Editing a minibinder against a Providencia DUF4123 protein

The target is a DUF4123 domain-containing protein from Providencia.

Target sequence: MIPKGHLYDLFTLEQIHTTASDKLYLLVNGLQYEKMTGKIIEYKKNLSMPLFLHYPNSKYASAGPWLIDVKCIDNQHLQELREIEQSAPMLSWIVSQEKIDRLALLLASHLYVSLPNNESALFRFYDPRVLNKLGDFLSEQQKSTLTTGVQKWFYVVDNQMKWFKWI

Starting binder sequence: MKIDLAAMARRMLKKRGVVSKELEKAIEKAAGKSAKKFLKALAKAGKKVAKSSKNKEKVLETVEDIVDSIEEFFEILKNQ

Predicted complex (target, then binder):
Amino acid sequence: MIPKGHLYDLFTLEQIHTTASDKLYLLVNGLQYEKMTGKIIEYKKNLSMPLFLHYPNSKYASAGPWLIDVKCIDNQHLQELREIEQSAPMLSWIVSQEKIDRLALLLASHLYVSLPNNESALFRFYDPRVLNKLGDFLSEQQKSTLTTGVQKWFYVVDNQMKWFKWI
Amino acid sequence: MKIDLAAMARRMLKKRGVVSKELEKAIEKAAGKSAKKFLKALAKAGKKVAKSSKNKEKVLETVEDIVDSIEEFFEILKNQ
Repeated sequence: MIPKGHLYDLFTLEQIHTTASDKLYLLVNGLQYEKMTGKIIEYKKNLSMPLFLHYPNSKYASAGPWLIDVKCIDNQHLQELREIEQSAPMLSWIVSQEKIDRLALLLASHLYVSLPNNESALFRFYDPRVLNKLGDFLSEQQKSTLTTGVQKWFYVVDNQMKWFKWI
Repeated sequence: MKIDLAAMARRMLKKRGVVSKELEKAIEKAAGKSAKKFLKALAKAGKKVAKSSKNKEKVLETVEDIVDSIEEFFEILKNQ
């Protein structure tokens, strides 16, 4: 049973992570993470991965979006992130069967969108405030494309747990 | 992915039960304009439709909510 509209906690996260092949990831705004914690997220093979993966853009990677496998985060740090999450929207949670490098590539392929007048912008779907509006803005096909490789995607905004995708 | 303001506004109006040929015409005419120009046109059309609507308050509130929602989304995008 998946709770609907409930504020979640760490105990509920175990219920959300339903099979041995499912992995639980954080998708984190690196800039906001640094502002709130005083720390910079670092690359760790198979455990944390920036979405800004390619060439000179990698020098901005620390301030951009990161995927972090929750298993590499001890419970004390998870609790700190959960406390920050309630006051500063900087992260969302993803359940996926994909390995981190594959999931990072899938998500990174959506980082830029075309705007009116042929302008391009960074698509900040990793910002929970943006994510929270996408149900109204995206077509069902666009949502399906954005969530390729994702089974569950949820977040907290205004002290409420929200579900972007739930299967 | 392409951000389509006209499609967004249509979906949001339909979900809230605010359907009008005048609003659709304004959305289509403003389609392709900058976000600022599109939102201004939508707000103006909403006021015009509300004057002749049995549900004046609902039309005004719905269009205002849509304009505010899209404006906030664009402000979040611009804060890079």

Nothing here is measured in a lab: every structure and every effect on binding is a computed prediction.

The starting binder is the first template, meaning the best design so far, on which each edit is made. Its Arg16, in helix 1, has no lasting contact with the target. Is the p.Arg16Lys design predicted to bind more tightly? No, binding is essentially unchanged. Lysine keeps the positive charge and likewise makes no stable contact, so the edit is not kept.

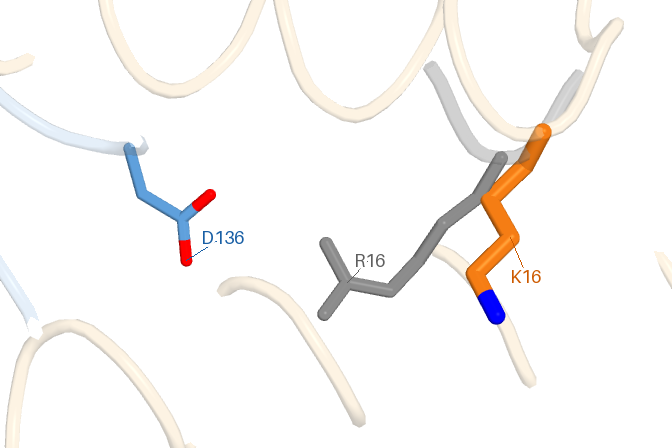
The p.Arg16Lys site with target Asp136, showing the old side chain in gray, the new one in orange and the target in blue. Dashes in these pictures mark polar contacts in a single prediction; the text goes by what most predictions agree on, which may be fewer bonds.

Binder Met12, also in helix 1, packs against target Phe137. Would p.Met12Lys bind better or worse than the template? Far better, by prediction. Lys12 forms a salt bridge with target Asp136, while binder Leu5 gains contact with target Phe137, and binder Met1 with target Leu138 and Leu146. Placing a positive charge beside the aspartate probably drives the gain. This design becomes the template.

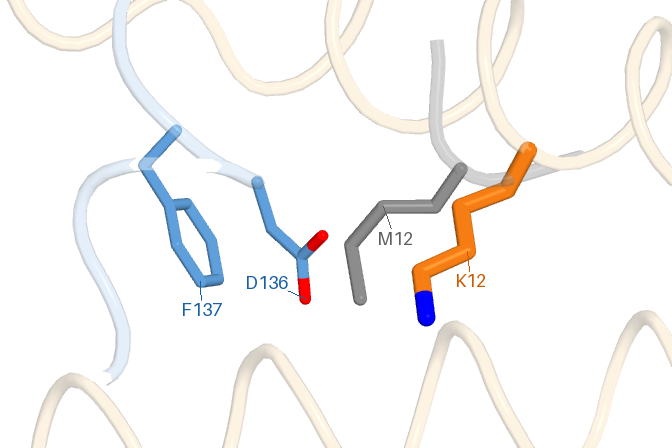
The p.Met12Lys edit with target Asp136 and Phe137.

Binder Leu5, early in helix 1, now rests on target Pro116 and Phe137. With p.Leu5Phe, is predicted binding tightened or loosened? Loosened, by the look of it. Phe5 keeps Pro116 but loses Phe137, and binder Met1 lets go of target Leu138 and Leu146. The rigid ring may be too bulky to sit where leucine does. The template stands.

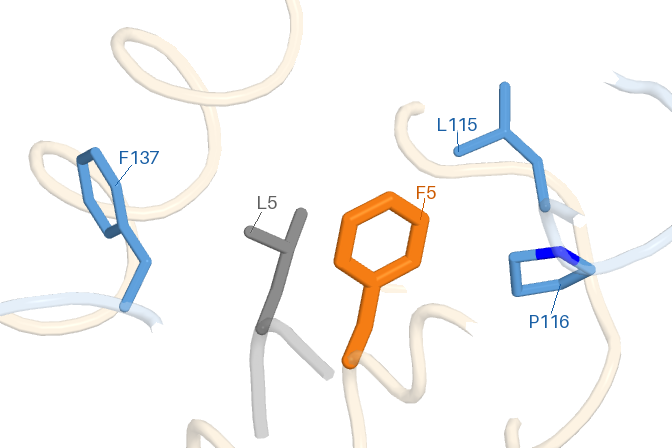
The p.Leu5Phe edit with target Leu115, Pro116 and Phe137.

Binder Lys12 holds the salt bridge to target Asp136. What consequence does p.Lys12Leu have for binding? Predicted binding becomes weaker, and lysine stays. Leu12 lies against Asp136 and Phe137 but has no charge to offer, and although binder Lys15 takes up a bridge to Asp136, that does not make up the loss. With both methionine and leucine behind lysine, charge seems to count for more here than hydrophobic packing.

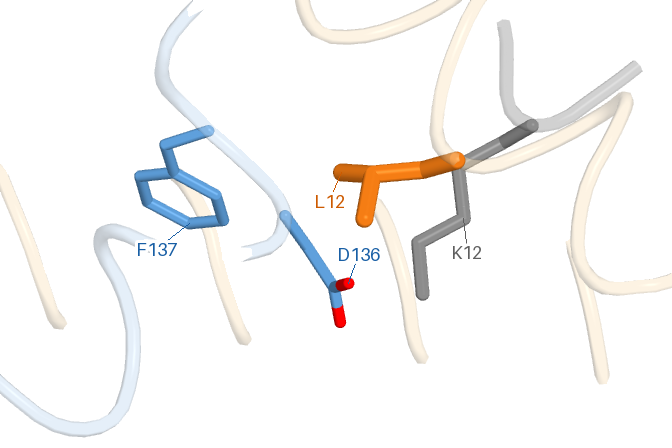
The p.Lys12Leu edit with target Asp136 and Phe137.

Ile76, in the binder's strand, packs against target Arg129 and Val130, and its backbone hydrogen-bonds to target Arg124. Is the binder expected to be worse after p.Ile76Val? No, it is predicted to bind better, and this becomes the template. Val76 keeps the same partners, so the contacts do not explain the gain. Valine retains the beta branching that suits a strand, and its smaller size may fit more easily.

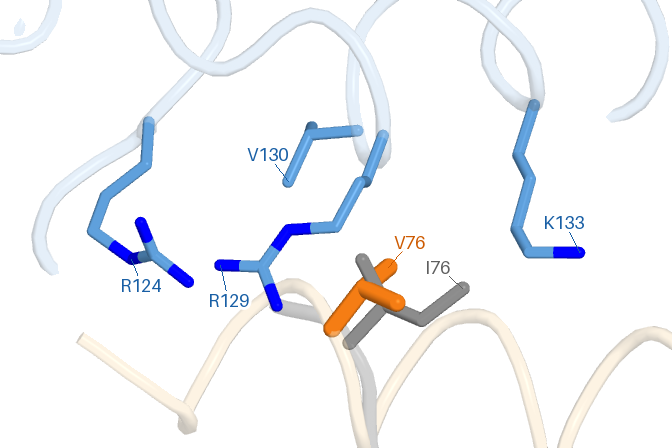
The p.Ile76Val edit with target Arg124, Arg129, Val130 and Lys133.

Binder Ser69, in helix 4, only grazes target Phe137. Does p.Ser69Phe bind more tightly than the template? No; modelled binding is weaker. The new ring does pack against target Asp136 and Phe137, but binder Leu5 loses Phe137, and binder Met1 loses target Leu138 and Leu146. A large side chain here may crowd the binder's other residues around Phe137. Serine is retained.

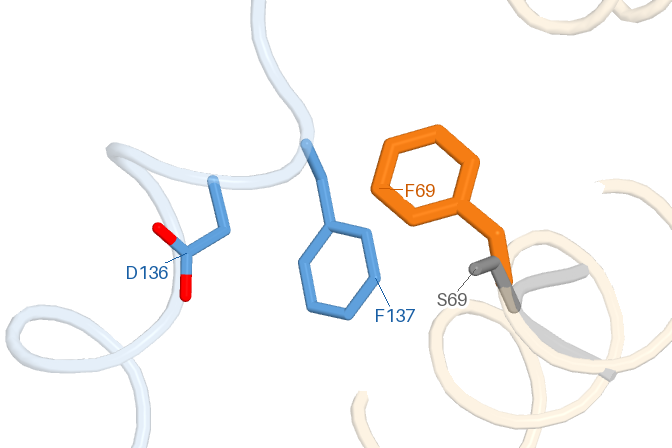
The p.Ser69Phe edit with target Asp136 and Phe137, the old binder overlaid on the new pose.

Lys21, in the binder's helix 2, makes no consistent contact with the target. Would p.Lys21Glu bind better or worse? Neither; the prediction is about the same. Glu21 also stays clear of the target, which is presumably why reversing the charge goes unnoticed. The edit is dropped.

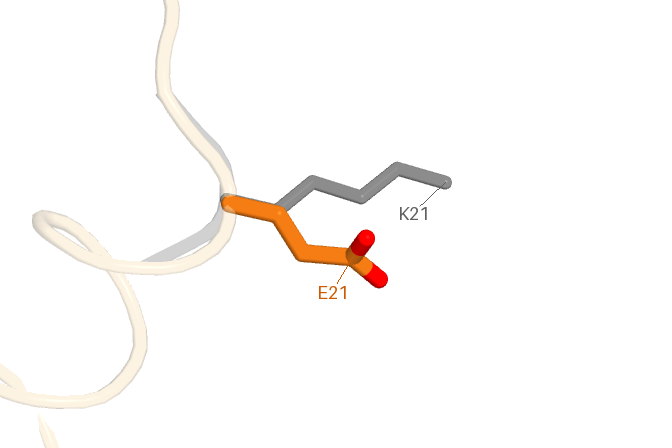
The p.Lys21Glu edit, with no target residue near enough to draw.

Binder Arg11, in helix 1, hydrogen-bonds to the backbone of target Asp136. With p.Arg11Gln, is binding tightened or loosened? Greatly loosened, in the model, so arginine stays. Gln11 bonds to the backbone of target Leu138 instead. Binder Met1, Leu5 and Met8 lose their contacts with target Leu138, Phe137 and Asp136, respectively. Arginine's reach and charge probably suit the backbone carbonyls at the end of this target helix in a way that a shorter, neutral amide cannot.

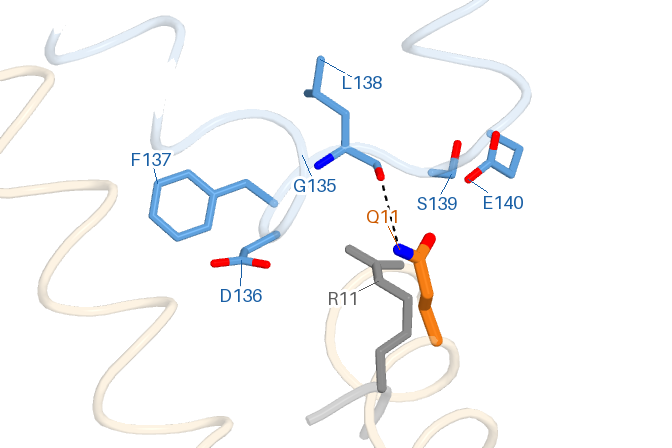
The p.Arg11Gln edit with the target stretch from Gly135 to Glu140.

Lys78, in a loop at the binder's tail, just brushes target Arg124. What does p.Lys78Glu do to binding? Predicted binding becomes weaker. Glu78 has the same faint contact, and no salt bridge forms despite the opposite charges. The contacts leave this loss unexplained, and the template is unchanged.

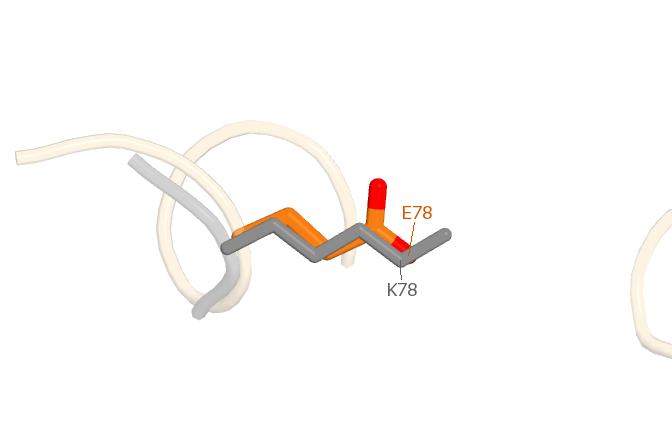
The p.Lys78Glu edit, with no target residue within drawing range.

Lys33, in a binder loop, lightly touches target Pro116 and Asn117. Does p.Lys33Glu make a worse binder? No, it is expected to bind about the same. Glu33 is just as marginal a neighbor to these uncharged residues, so the sign of its charge apparently matters little. Lysine remains.

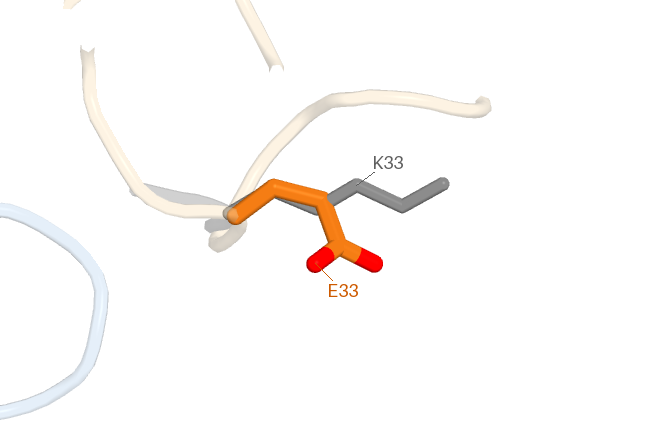
The p.Lys33Glu edit, shown without target residues because none is close enough.

Binder Leu5 still packs against target Pro116 and Phe137. Does p.Leu5Ile bind more tightly than the template? No, predicted binding is essentially unchanged, and leucine is kept. Ile5 preserves both contacts, and binder Phe74 also reaches Pro116. Set beside the phenylalanine result, this suggests that the site suits a medium-sized aliphatic side chain, whichever way it branches.

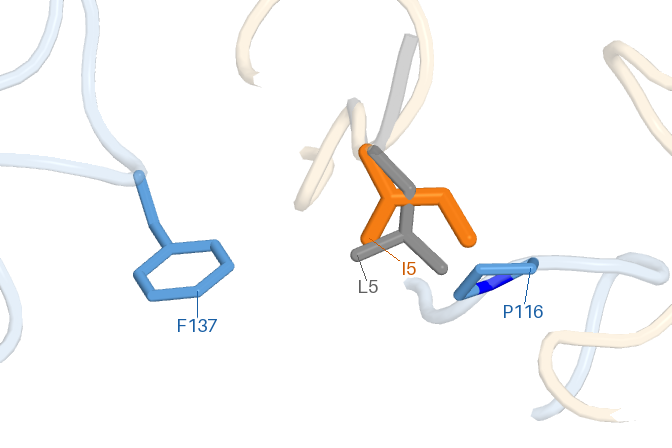
The p.Leu5Ile edit with target Pro116 and Phe137.

Binder Arg11 retains its hydrogen bond to the backbone of target Asp136. Would p.Arg11Val bind better or worse? Far worse than the template, by prediction. Val11 has no side-chain hydrogen bond donor and only skims target Ser139, and binder Met1, Leu5 and Met8 lose the same contacts as with glutamine. Since polar and nonpolar replacements both cost so much, arginine's length and charge likely anchor this part of helix 1. The edit is discarded.

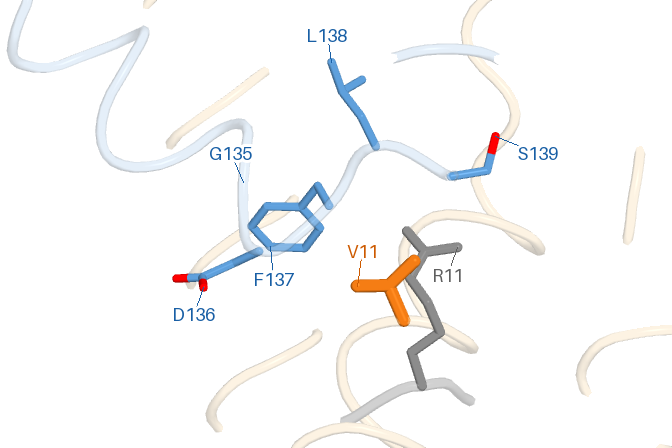
The p.Arg11Val edit with the target stretch from Gly135 to Ser139.

Binder Lys33 sits in glancing contact with target Pro116 and Asn117. With p.Lys33Phe, is predicted binding tightened or loosened? Seemingly neither. The ring touches them no more firmly, and a backbone hydrogen bond between binder Gly32 and target Asn117 disappears at no evident cost. Positive, negative and aromatic side chains all fare alike here, probably because the position is too peripheral to contribute. The template carries on as it is.

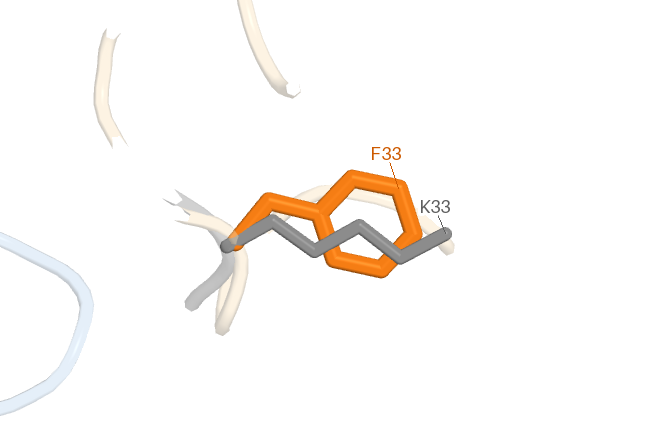
The p.Lys33Phe edit, with no target residue close enough to show.

Binder Lys78 still has only its faint contact with target Arg124. What consequence does p.Lys78Pro have? Binding is predicted to become stronger, and this design is the new template. Pro78 makes no lasting contact itself, but the pose shifts. Binder Arg11 now hydrogen-bonds to the backbone of target Phe137 and packs against target Leu138 and Ser139, while binder Met1 leaves target Phe123, Leu138 and Leu146.

Proline restricts the backbone and may steady the tail in a favorable arrangement. Merely removing lysine is unlikely to be the reason, since glutamate does that too and fares worse. Met1 also loses Leu138 and Leu146 in some weaker designs, so those contacts alone are a poor guide to the outcome.

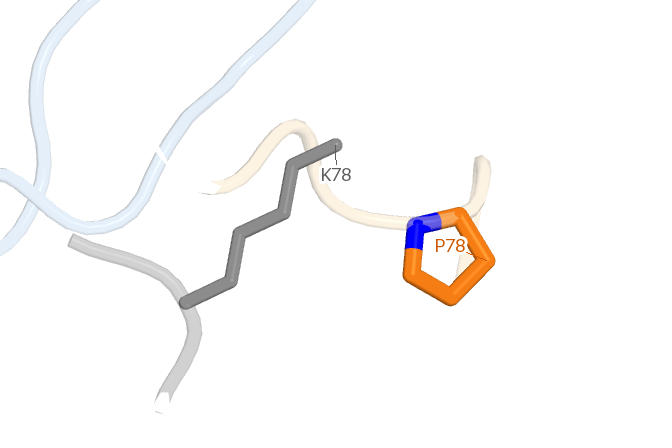
The p.Lys78Pro edit with the old binder overlaid on the new pose and no target residue near enough to draw.

Lys2, in the binder's opening loop, makes only slight contact with target Ser114 and Gln142. Is the binder worse after p.Lys2Glu? No, modelled binding is about the same. Glu2 grazes the same residues. Its neighbors, binder Met1 and Ile3, bond to Ser114 through their backbones, which plausibly leaves this side chain free to vary. The edit is not carried forward.

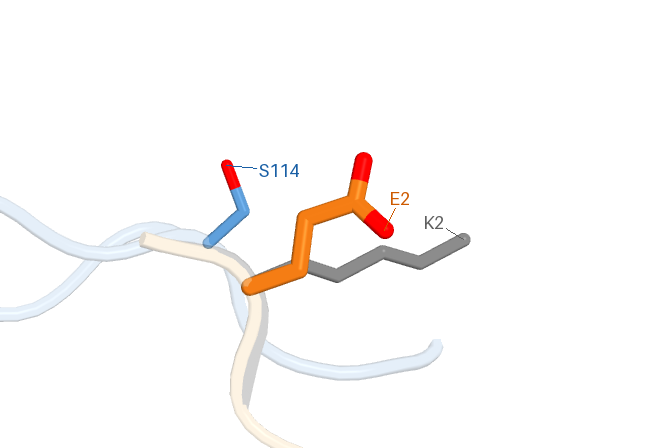
The p.Lys2Glu edit with target Ser114.

Leu77, just past the binder's strand, packs against target Tyr112, Ser120 and Ala121 and shares a backbone hydrogen bond with Ser120. Does p.Leu77Ile bind more tightly than the template? No, the prediction is essentially unchanged. Ile77 reproduces both the packing and the hydrogen bond, so the two isomers seem interchangeable here. Leucine stays.

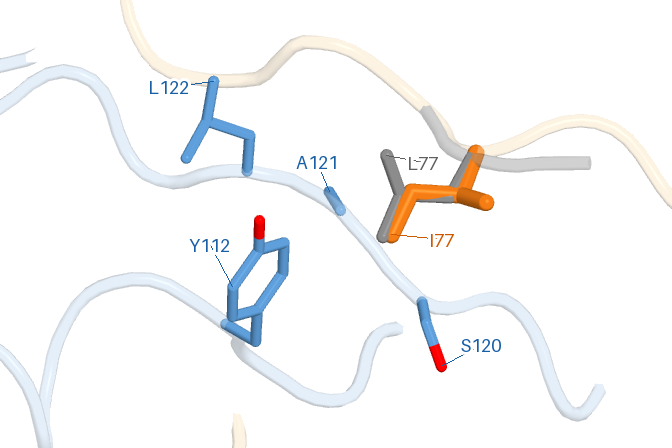
The p.Leu77Ile edit with target Tyr112, Ser120, Ala121 and Leu122.

The best design overall is p.Met12Lys + p.Ile76Val + p.Lys78Pro. It is predicted to bind far better than the starting binder, with a confidently modelled interface.

Its sequence: MKIDLAAMARRKLKKRGVVSKELEKAIEKAAGKSAKKFLKALAKAGKKVAKSSKNKEKVLETVEDIVDSIEEFFEVLPNQ

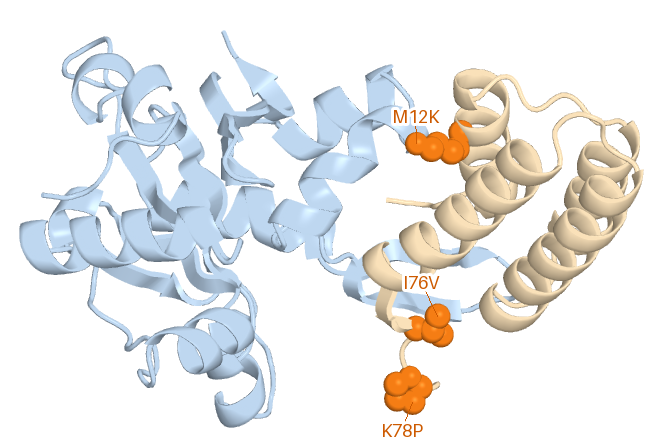
The whole final complex, with the target in pale blue, the binder in pale orange and the side chains that differ from the start as orange spheres.

Against this target, the predictions most strongly favor long, positive side chains on helix 1: binder Arg11 for the target backbone around Asp136 and Phe137, and binder Lys12 for the Asp136 carboxylate, which binder Lys15 also bridges. Target Phe137 is surrounded by binder Met8, Lys12, Ile66, Ser69 and Phe73. Serine is preferred to phenylalanine at binder position 69, and leucine or isoleucine suits position 5, against target Pro116.

The predictions also favor a tail that pairs with the target's strand. In the best design, binder Phe73, Glu75 and Leu77 make backbone hydrogen bonds with target Arg124, Leu122 and Ser120, and binder Phe74 packs against target Val113, Ala121 and Phe123, though positions 73 to 75 are untested. The preferred choices are valine at 76, which lies against target Glu119 in the shifted pose, leucine or isoleucine at 77, and proline at 78.

The predictions argue against neutral replacements at binder positions 11 and 12, phenylalanine at 5 or 69, and glutamate at 78. The edits tried at the peripheral positions 2, 16, 21 and 33 make little predicted difference.